Interviewer: What is the target?

Designer: An HTH luxR-type domain-containing protein from Slackia equolifaciens, possibly just one domain of it. The site spans helices and neighbouring loops.

Interviewer: The target's sequence is MPPNDNQQTRSEMDKTASPKDYVDVIGARSEILAEECGLSPREAEIVALIARGRTLKSISEELYISMNTVKTHVSHVYQKCDVHTREELIGLVENTKGV

The starting binder, a nanobody, is QVQLVESGGGSVQAGGSLRLSCAASGQTSGLILAGWFRQAPGKEREGVAALYAISGITYYADSVKGRFTVSLDNAKNTVYLQMNSLKPEDTALYYCAAIYLTRSGGGSPSLSDYWGQGTQVTVSA

The predicted pose of the binder on its target:
């Protein structure tokens, strides 16, 4: 059925849901970095939030975990990705290719 | 190349449950996102549920929140859709789809989409 070469059908297919509808640049880059660095699920989730500009406090509130737990996850992310600062981590996400 | 094969569809009475499976084969490393989509007769295909492979972040259509759960079994390269409290309105052809990170010569990665052929779910009143 898809793909269809008919111009009218192609216009209708442009409105049809696809997995790319769920992919934004920051989310995709964060997920790619998580794979490359071997991050745990929670670490990957936190990296995506940091890359979107969230503070550690807002992350702890959204995920319903303590600030100490967030800081522990961030420390592990820094180790696995071989970075030392928030700016370095964000830069690593922004420089991740594929999107 | 990745092949996705859905299974677990069938007929069930309203209020029942089904679990759909989407088994991936081929070059299955590099999964970024997997999801379930559905198309009822006369309607456009819509997203049902999706999941980022590593972070586990999920998305659900409003019509299925609280009833459907998407999950991933990395050991089996299989994505599941648990469908509870089924309604006649859930009747559709259900498709699995996934995005994989691929690296073609030269080292530049890119995202590639793959789709299954679909499995029918029919919910009777």
């Amino acid at each position: 059925m898809p793909p269809n070469d008919n111009q009218q059908t192609r216009s209708e297919m442009d409105k049809t849901a696809s997995p790319k509808d769920y992919v934004d640049v920051i989310g995709a880059r964060s997920e790619i970095l998580a794979e490359e660095c071997g991050l745990s699920p929670r670490e990957a989730e936190i990296v995506a939030l940091i890359a979107r500009g969230r503070t550690l406090k807002s992350i702890s509130e959204e995920l319903y975990i303590s600030m100490n737990t967030v800081k522990t996850h961030v420390s592990h992310v820094y180790q696995k990705c071989d970075v030392h600062t928030r700016e370095e981590l964000i830069g690593l996400v922004e420089n991740t290719k594929g999107v | 190349q990745v092949q996705l094969v859905e299974s677990g569809g069938g007929s069930v009475q309203a209020g029942g449950s089904l679990r759909l499976s989407c088994a991936a084969s081929g070059q299955t490393s590099g999964l970024i996102l997997a999801g379930w989509f559905r198309q009822a007769p006369g309607k456009e295909r819509e997203g049902v549920a999706a999941l980022y492979a590593i972070s586990g972040i999920t998305y659900y259509a409003d019509s299925v929140k609280g009833r459907f759960t998407v999950s991933l079994d990395n050991a089996k390269n299989t994505v599941y859709l648990q469908m509870n409290s089924l309604k006649p309105e859930d009747t559709a052809l259900y498709y699995c789809a996934a995005i994989y990170l691929t690296r073609s010569g030269g080292g530049s990665p890119s995202l590639s989409d793959y789709w299954g052929q679909g499995t029918q779910v029919t919910v009777s009143a």

How should I read your answers?

Designer: Every structure and binding effect here is computed, not measured. Numbering runs sequentially along each chain, not by an antibody scheme. Each step edits the binder and is compared with the parent sequence, the best design so far.

Interviewer: Binder Ile57, in CDR2, rests against target Glu45. Would Ile57Glu be a step backward?

Designer: No, more like standing still in the predictions, so the parent sequence stays. The binder shifts, and the glutamate finds no steady partner.

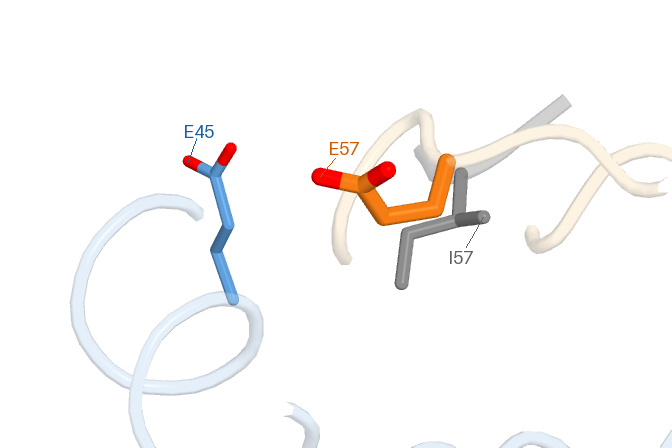
Ile57Glu near target Glu45, with the old side chain gray, the new one orange and target residues blue. Each close-up shows one of several predicted models, with close polar atoms joined by dashes; the description keeps to bonds found in a majority of the models.

Interviewer: Binder Tyr52, in CDR2, hydrogen-bonds to the target's Tyr22 backbone and lies against its Gly27 and Glu31. Ser110, in CDR3, grazes target Gly98. Assume Tyr52Gln/Ser110Tyr were introduced. Is binding predicted to drop?

Designer: No, it's predicted to stay level, and neither edit is kept. In a shifted pose, glutamine retains the hydrogen bond and meets target Asp24, while the new tyrosine remains peripheral.

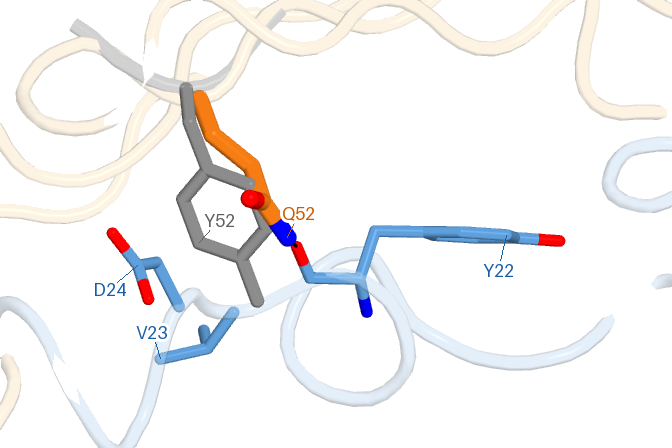
Tyr52Gln with target Tyr22, Val23 and Asp24, the old binder laid onto the new pose.

Interviewer: Take that same Tyr52, plus CDR3's Leu101, which touches target Ile32. What does Tyr52Glu/Leu101Ile do to affinity?

Designer: It sharply reduces predicted affinity, and no reliable pose emerges. Glutamate may be repelled by target Asp24 and Glu31, though the isoleucine could also be responsible.

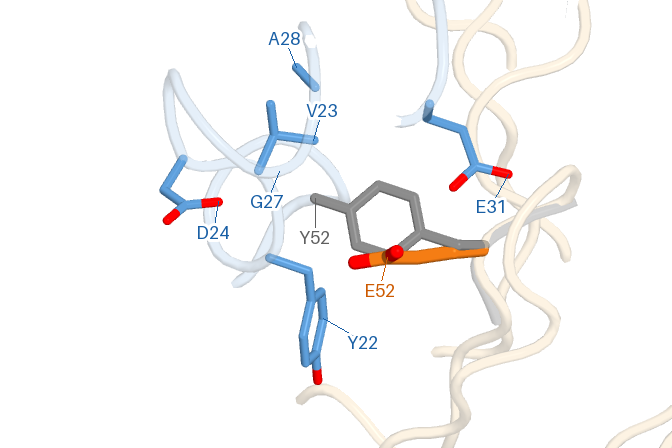
Tyr52Glu laid onto the earlier pose, near target Tyr22, Asp24 and Glu31.

Interviewer: Nearby, binder Ile54 contacts target Glu31, Ala34 and Glu35, and its backbone hydrogen-bonds to that Glu31. Would Tyr52Lys/Ile54Tyr be a step backward?

Designer: Yes, modelled binding worsens greatly, again without a trustworthy pose. Lysine may be costly to bury, or tyrosine too bulky at 54.

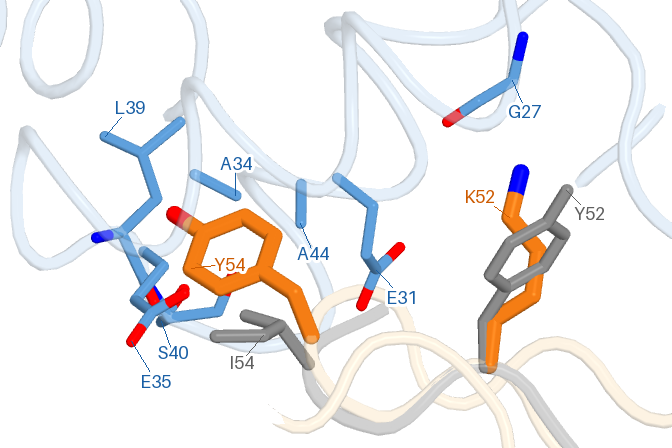
Ile54Tyr and Tyr52Lys laid onto the earlier pose, near target Gly27, Glu31 and Ala34.

Interviewer: Assume Tyr52Phe alone, removing the hydroxyl that bonds to target Tyr22. Is binding predicted to drop?

Designer: No, it's predicted to rise, and this becomes the parent sequence. The ring sits against target Val23, Gly27, Ala28 and Glu31, and the backbone of binder Val48 now bonds to target Tyr22. This largely nonpolar patch seems to reward close packing more than the hydroxyl's bond.

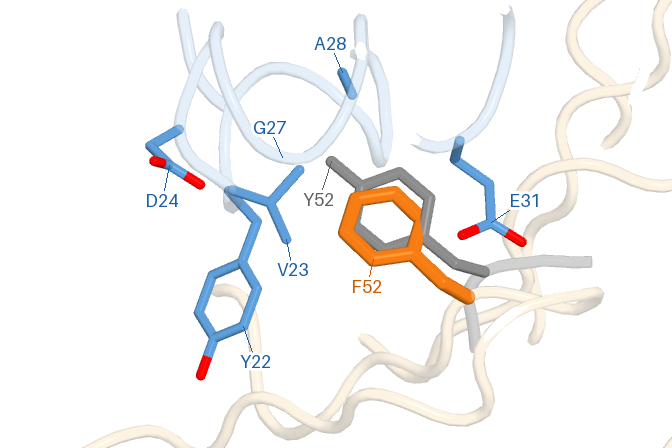
Tyr52Phe with target Val23, Gly27, Ala28 and Glu31.

Interviewer: Binder Gly30, in CDR1, brushes target Glu35. Ser55, in CDR2, hydrogen-bonds to target Glu31 through backbone and side chain, and touches target Ala44 and Glu45. What does Gly30His/Ser55His do to affinity?

Designer: It reduces it greatly in the prediction. The binder moves, both histidines only skim the target, and the serine's bonds disappear. A small polar residue probably fits 55 better, although the edits aren't separated.

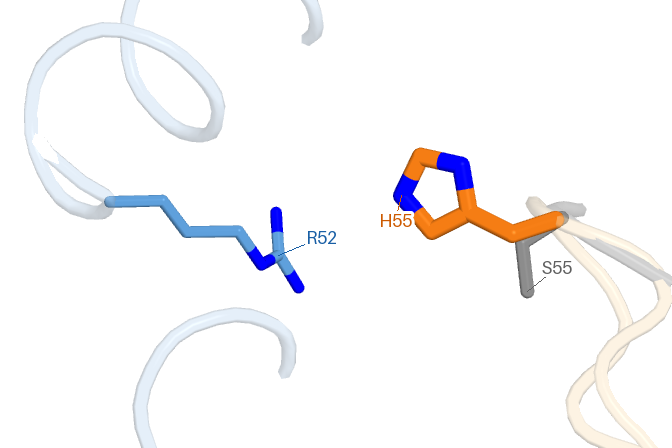
Ser55His near target Arg52, the old binder laid onto the new pose.

Interviewer: Binder Leu33, in CDR1, leans on target Pro19, and Tyr59, in CDR2, on target Tyr22 and Val23. Would Leu33Phe/Tyr59Arg be a step backward?

Designer: Yes, predicted binding worsens. Phenylalanine reaches target Pro19 and Val23, but the arginine lands near target Arg52. Repulsion between like charges is a plausible cause.

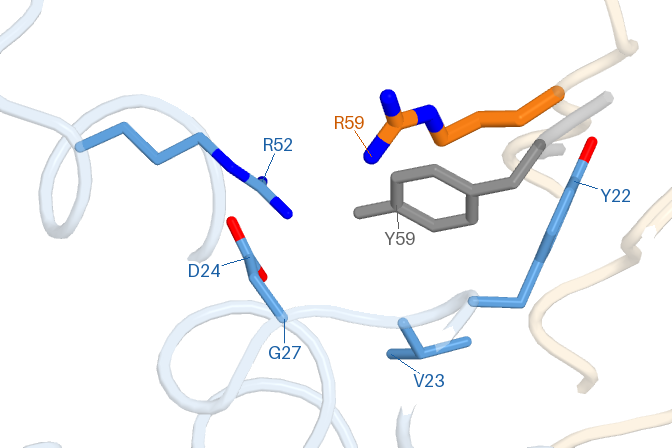
Tyr59Arg with target Tyr22, Val23 and Arg52.

Interviewer: Assume Leu33Asn alone, at that contact with target Pro19. Is binding predicted to drop?

Designer: Yes, it's predicted to drop steeply. The pose changes, and asparagine hardly reaches target Pro19 or Val23. Their hydrocarbon surfaces presumably need a nonpolar partner.

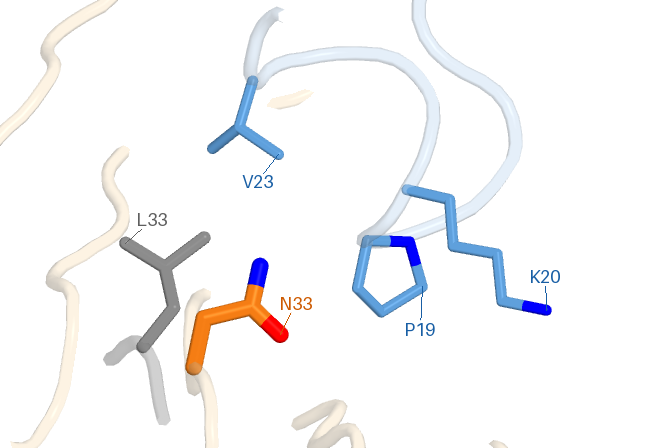
Leu33Asn with target Pro19, Lys20 and Val23.

Interviewer: Binder Phe52 covers its patch from target Val23 to Glu31, with Tyr59 beside target Tyr22 and Val23. What does Phe52Leu/Tyr59Asp do to affinity?

Designer: It reduces computed affinity. Leucine keeps target Val23 and Glu31 but misses Gly27 and Ala28, while aspartate just brushes target Tyr22. Losing either ring's broad surface could explain it.

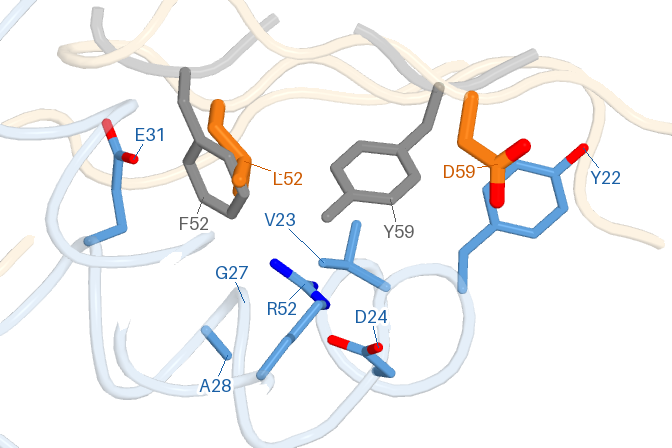
Phe52Leu and Tyr59Asp with target Tyr22, Val23, Gly27 and Ala28.

Interviewer: Take Phe52 on that patch again, with CDR3's Pro109, which grazes target Glu36. Would Phe52Tyr/Pro109Glu be a step backward?

Designer: Yes, modelled binding worsens. Tyrosine regains its bond to target Tyr22 but gives up target Val23 and Ala28, undoing the earlier gain. Glutamate beside target Glu36 may add repulsion.

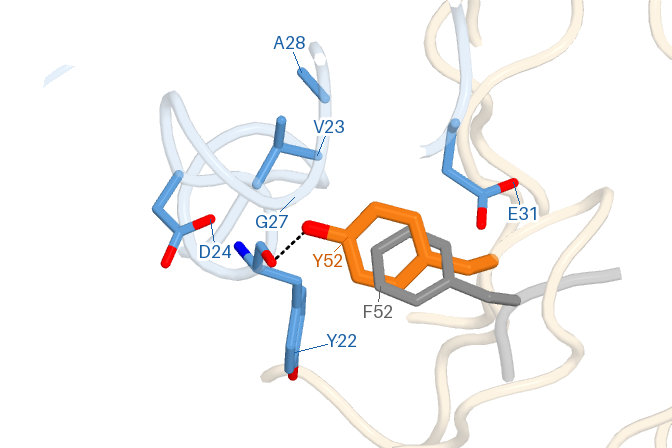
Phe52Tyr with target Tyr22, Val23, Ala28 and Glu31.

Interviewer: Binder Ile54 touches target Glu31, Ala34, Glu35 and Ala44, and Ile99, in CDR3, touches target Pro19 and Lys20. Assume Ile54Thr/Ile99Val. Is binding predicted to drop?

Designer: Yes, it's predicted to drop. Threonine adds a hydrogen bond to target Glu31 but loses packing there and on target Glu35, and valine falls short of target Lys20. The new bond apparently can't repay the lost surface.

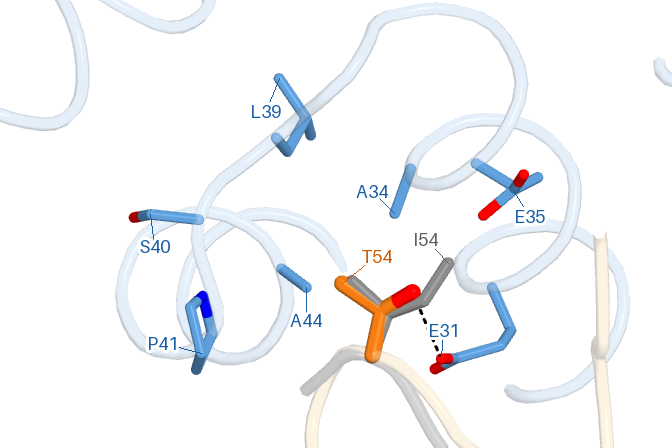
Ile54Thr with target Glu31, Ala34, Glu35 and Ala44.

Interviewer: In CDR3, Pro109 still grazes target Glu36, and Asp113 hydrogen-bonds to target Ser18. What does Pro109Arg/Asp113Ser do to affinity?

Designer: It raises predicted affinity, and both edits join the parent sequence. Arginine lies along target Glu36 and forms a salt bridge with it, while serine makes only faint contact with target Ser18. Charge pairing is the likely benefit, though neither edit appears alone.

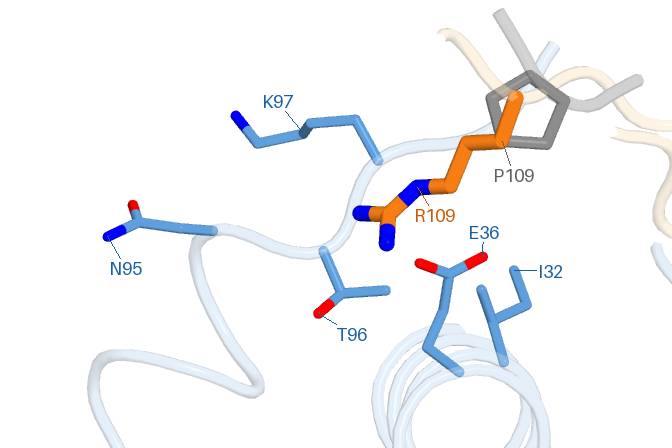
Pro109Arg with target Ile32, Glu36 and Lys97.

Interviewer: Binder Leu33 now touches target Pro19, Lys20 and Val23, while Ile57 only skims target Ala48. Would Leu33Ile/Ile57Glu be a step backward?

Designer: No, a predicted step forward, and both are carried on. Isoleucine holds target Pro19 and Lys20, glutamate forms a salt bridge with target Arg52, and framework Phe37 gains target Ala17 and Ser18. Ile57Glu was neutral earlier, so its value may depend on the surrounding edits, or the isoleucine may supply the gain.

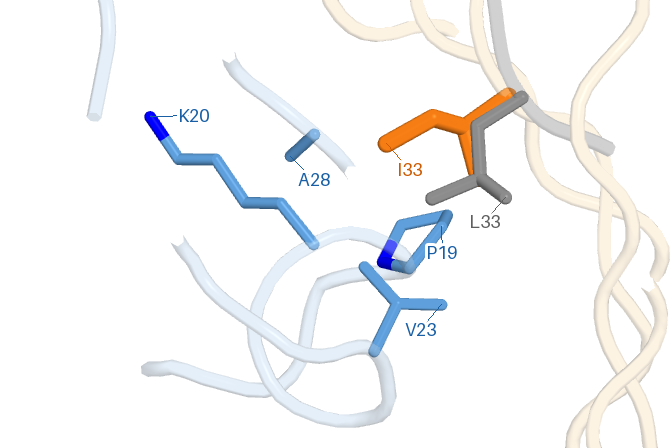
Leu33Ile with target Pro19, Lys20 and Val23.

Interviewer: The binder's Ile32, in CDR1, sits against the target's Glu31, Ile32 and Glu35. Assume Ile32Leu. Is binding predicted to drop?

Designer: Yes, it's predicted to drop a long way. Leucine touches the same residues, so the contacts don't explain it. Perhaps isoleucine's branching near the backbone suits the loop's shape.

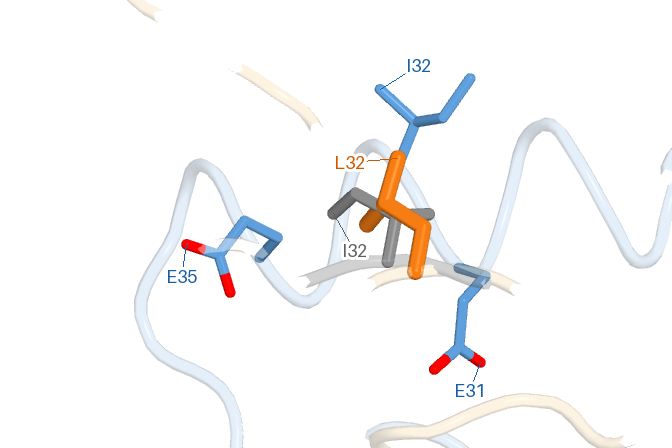
Ile32Leu with target Glu31, Ile32 and Glu35.

Interviewer: Binder Phe52 occupies its patch around target Gly27, and Glu57 pairs with target Arg52. What does Phe52Arg/Glu57Leu do to affinity?

Designer: It reduces predicted affinity severely, leaving no credible pose. Leucine cannot make the salt bridge, and arginine probably suits the nonpolar patch poorly.

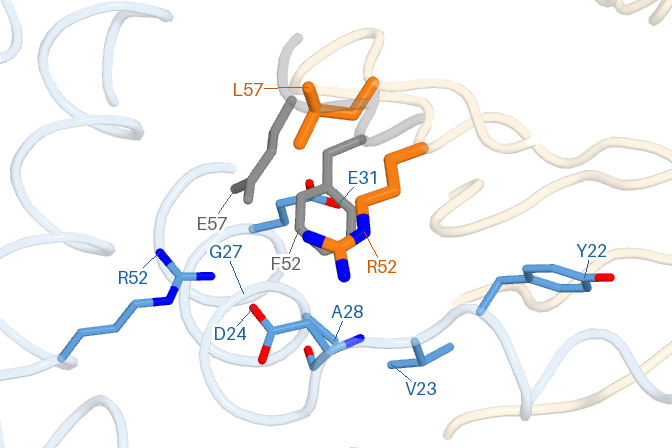
Phe52Arg and Glu57Leu laid onto the earlier pose, near target Val23, Glu31 and Arg52.

Interviewer: Binder Ile32 has the same neighbours as before, and Tyr59 now touches target Val23 and hydrogen-bonds to target Asp24 and Arg52. Would Ile32Leu/Tyr59Lys be a step backward?

Designer: Yes, computed binding worsens greatly. Leucine keeps the contacts, while lysine loses the tyrosine's bonds and brings positive charge near target Arg52. Ile32Leu alone was already very costly, so the lysine's share is unclear.

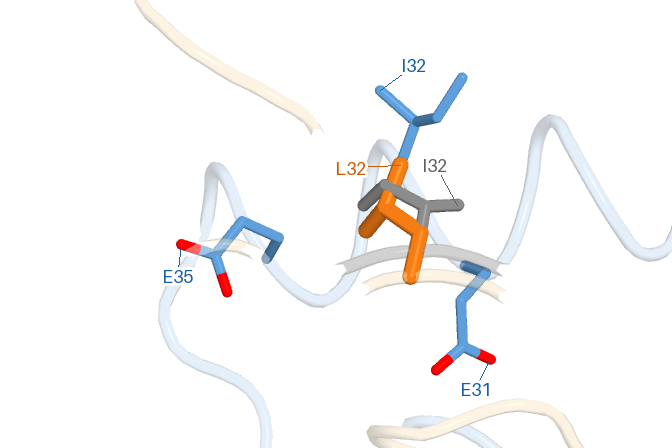
Ile32Leu, from Ile32Leu/Tyr59Lys, with target Glu31, Ile32 and Glu35.

Interviewer: Which design comes out best overall?

Designer: The one carrying Leu33Ile/Tyr52Phe/Ile57Glu/Pro109Arg/Asp113Ser. It is predicted to bind far better than the start, with a confidently modelled interface.

Its sequence is QVQLVESGGGSVQAGGSLRLSCAASGQTSGLIIAGWFRQAPGKEREGVAALFAISGETYYADSVKGRFTVSLDNAKNTVYLQMNSLKPEDTALYYCAAIYLTRSGGGSRSLSSYWGQGTQVTVSA

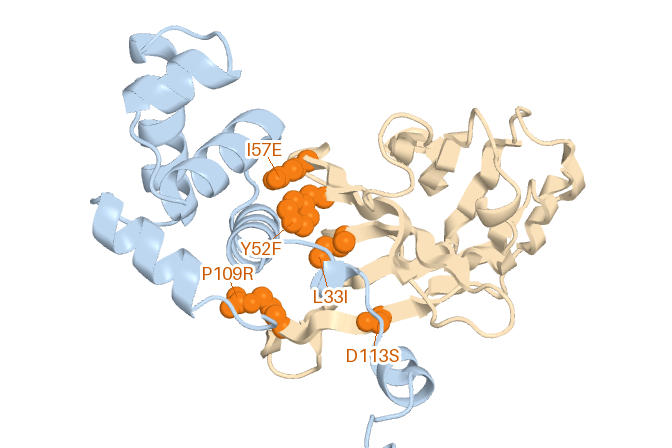
The whole final complex, target pale blue and binder pale orange, with side chains that differ from the start as orange spheres.

Interviewer: So what does this target want from a binder?

Designer: The predictions favor a nonpolar core: phenylalanine at binder 52 over target Val23, Gly27 and Ala28, isoleucine at binder 32, and an aliphatic residue at 33. Binder Ile33, Phe37 and Ile99 gather around target Pro19. Binder Ile54 and Ser55 hold target Glu31 through hydrogen bonds, and Tyr59 links target Asp24 and Arg52. Around that core, they favor complementary charges, with binder Arg109 facing target Glu36 and binder Glu57 facing target Arg52.

The clearest binder edits to avoid are leucine at 32 and asparagine at 33. On the weaker evidence of paired edits, the predictions also disfavor charge at 52 or 59, an acid at 109, bulky rings at 54 or 55, and shorter side chains at 54 and 99.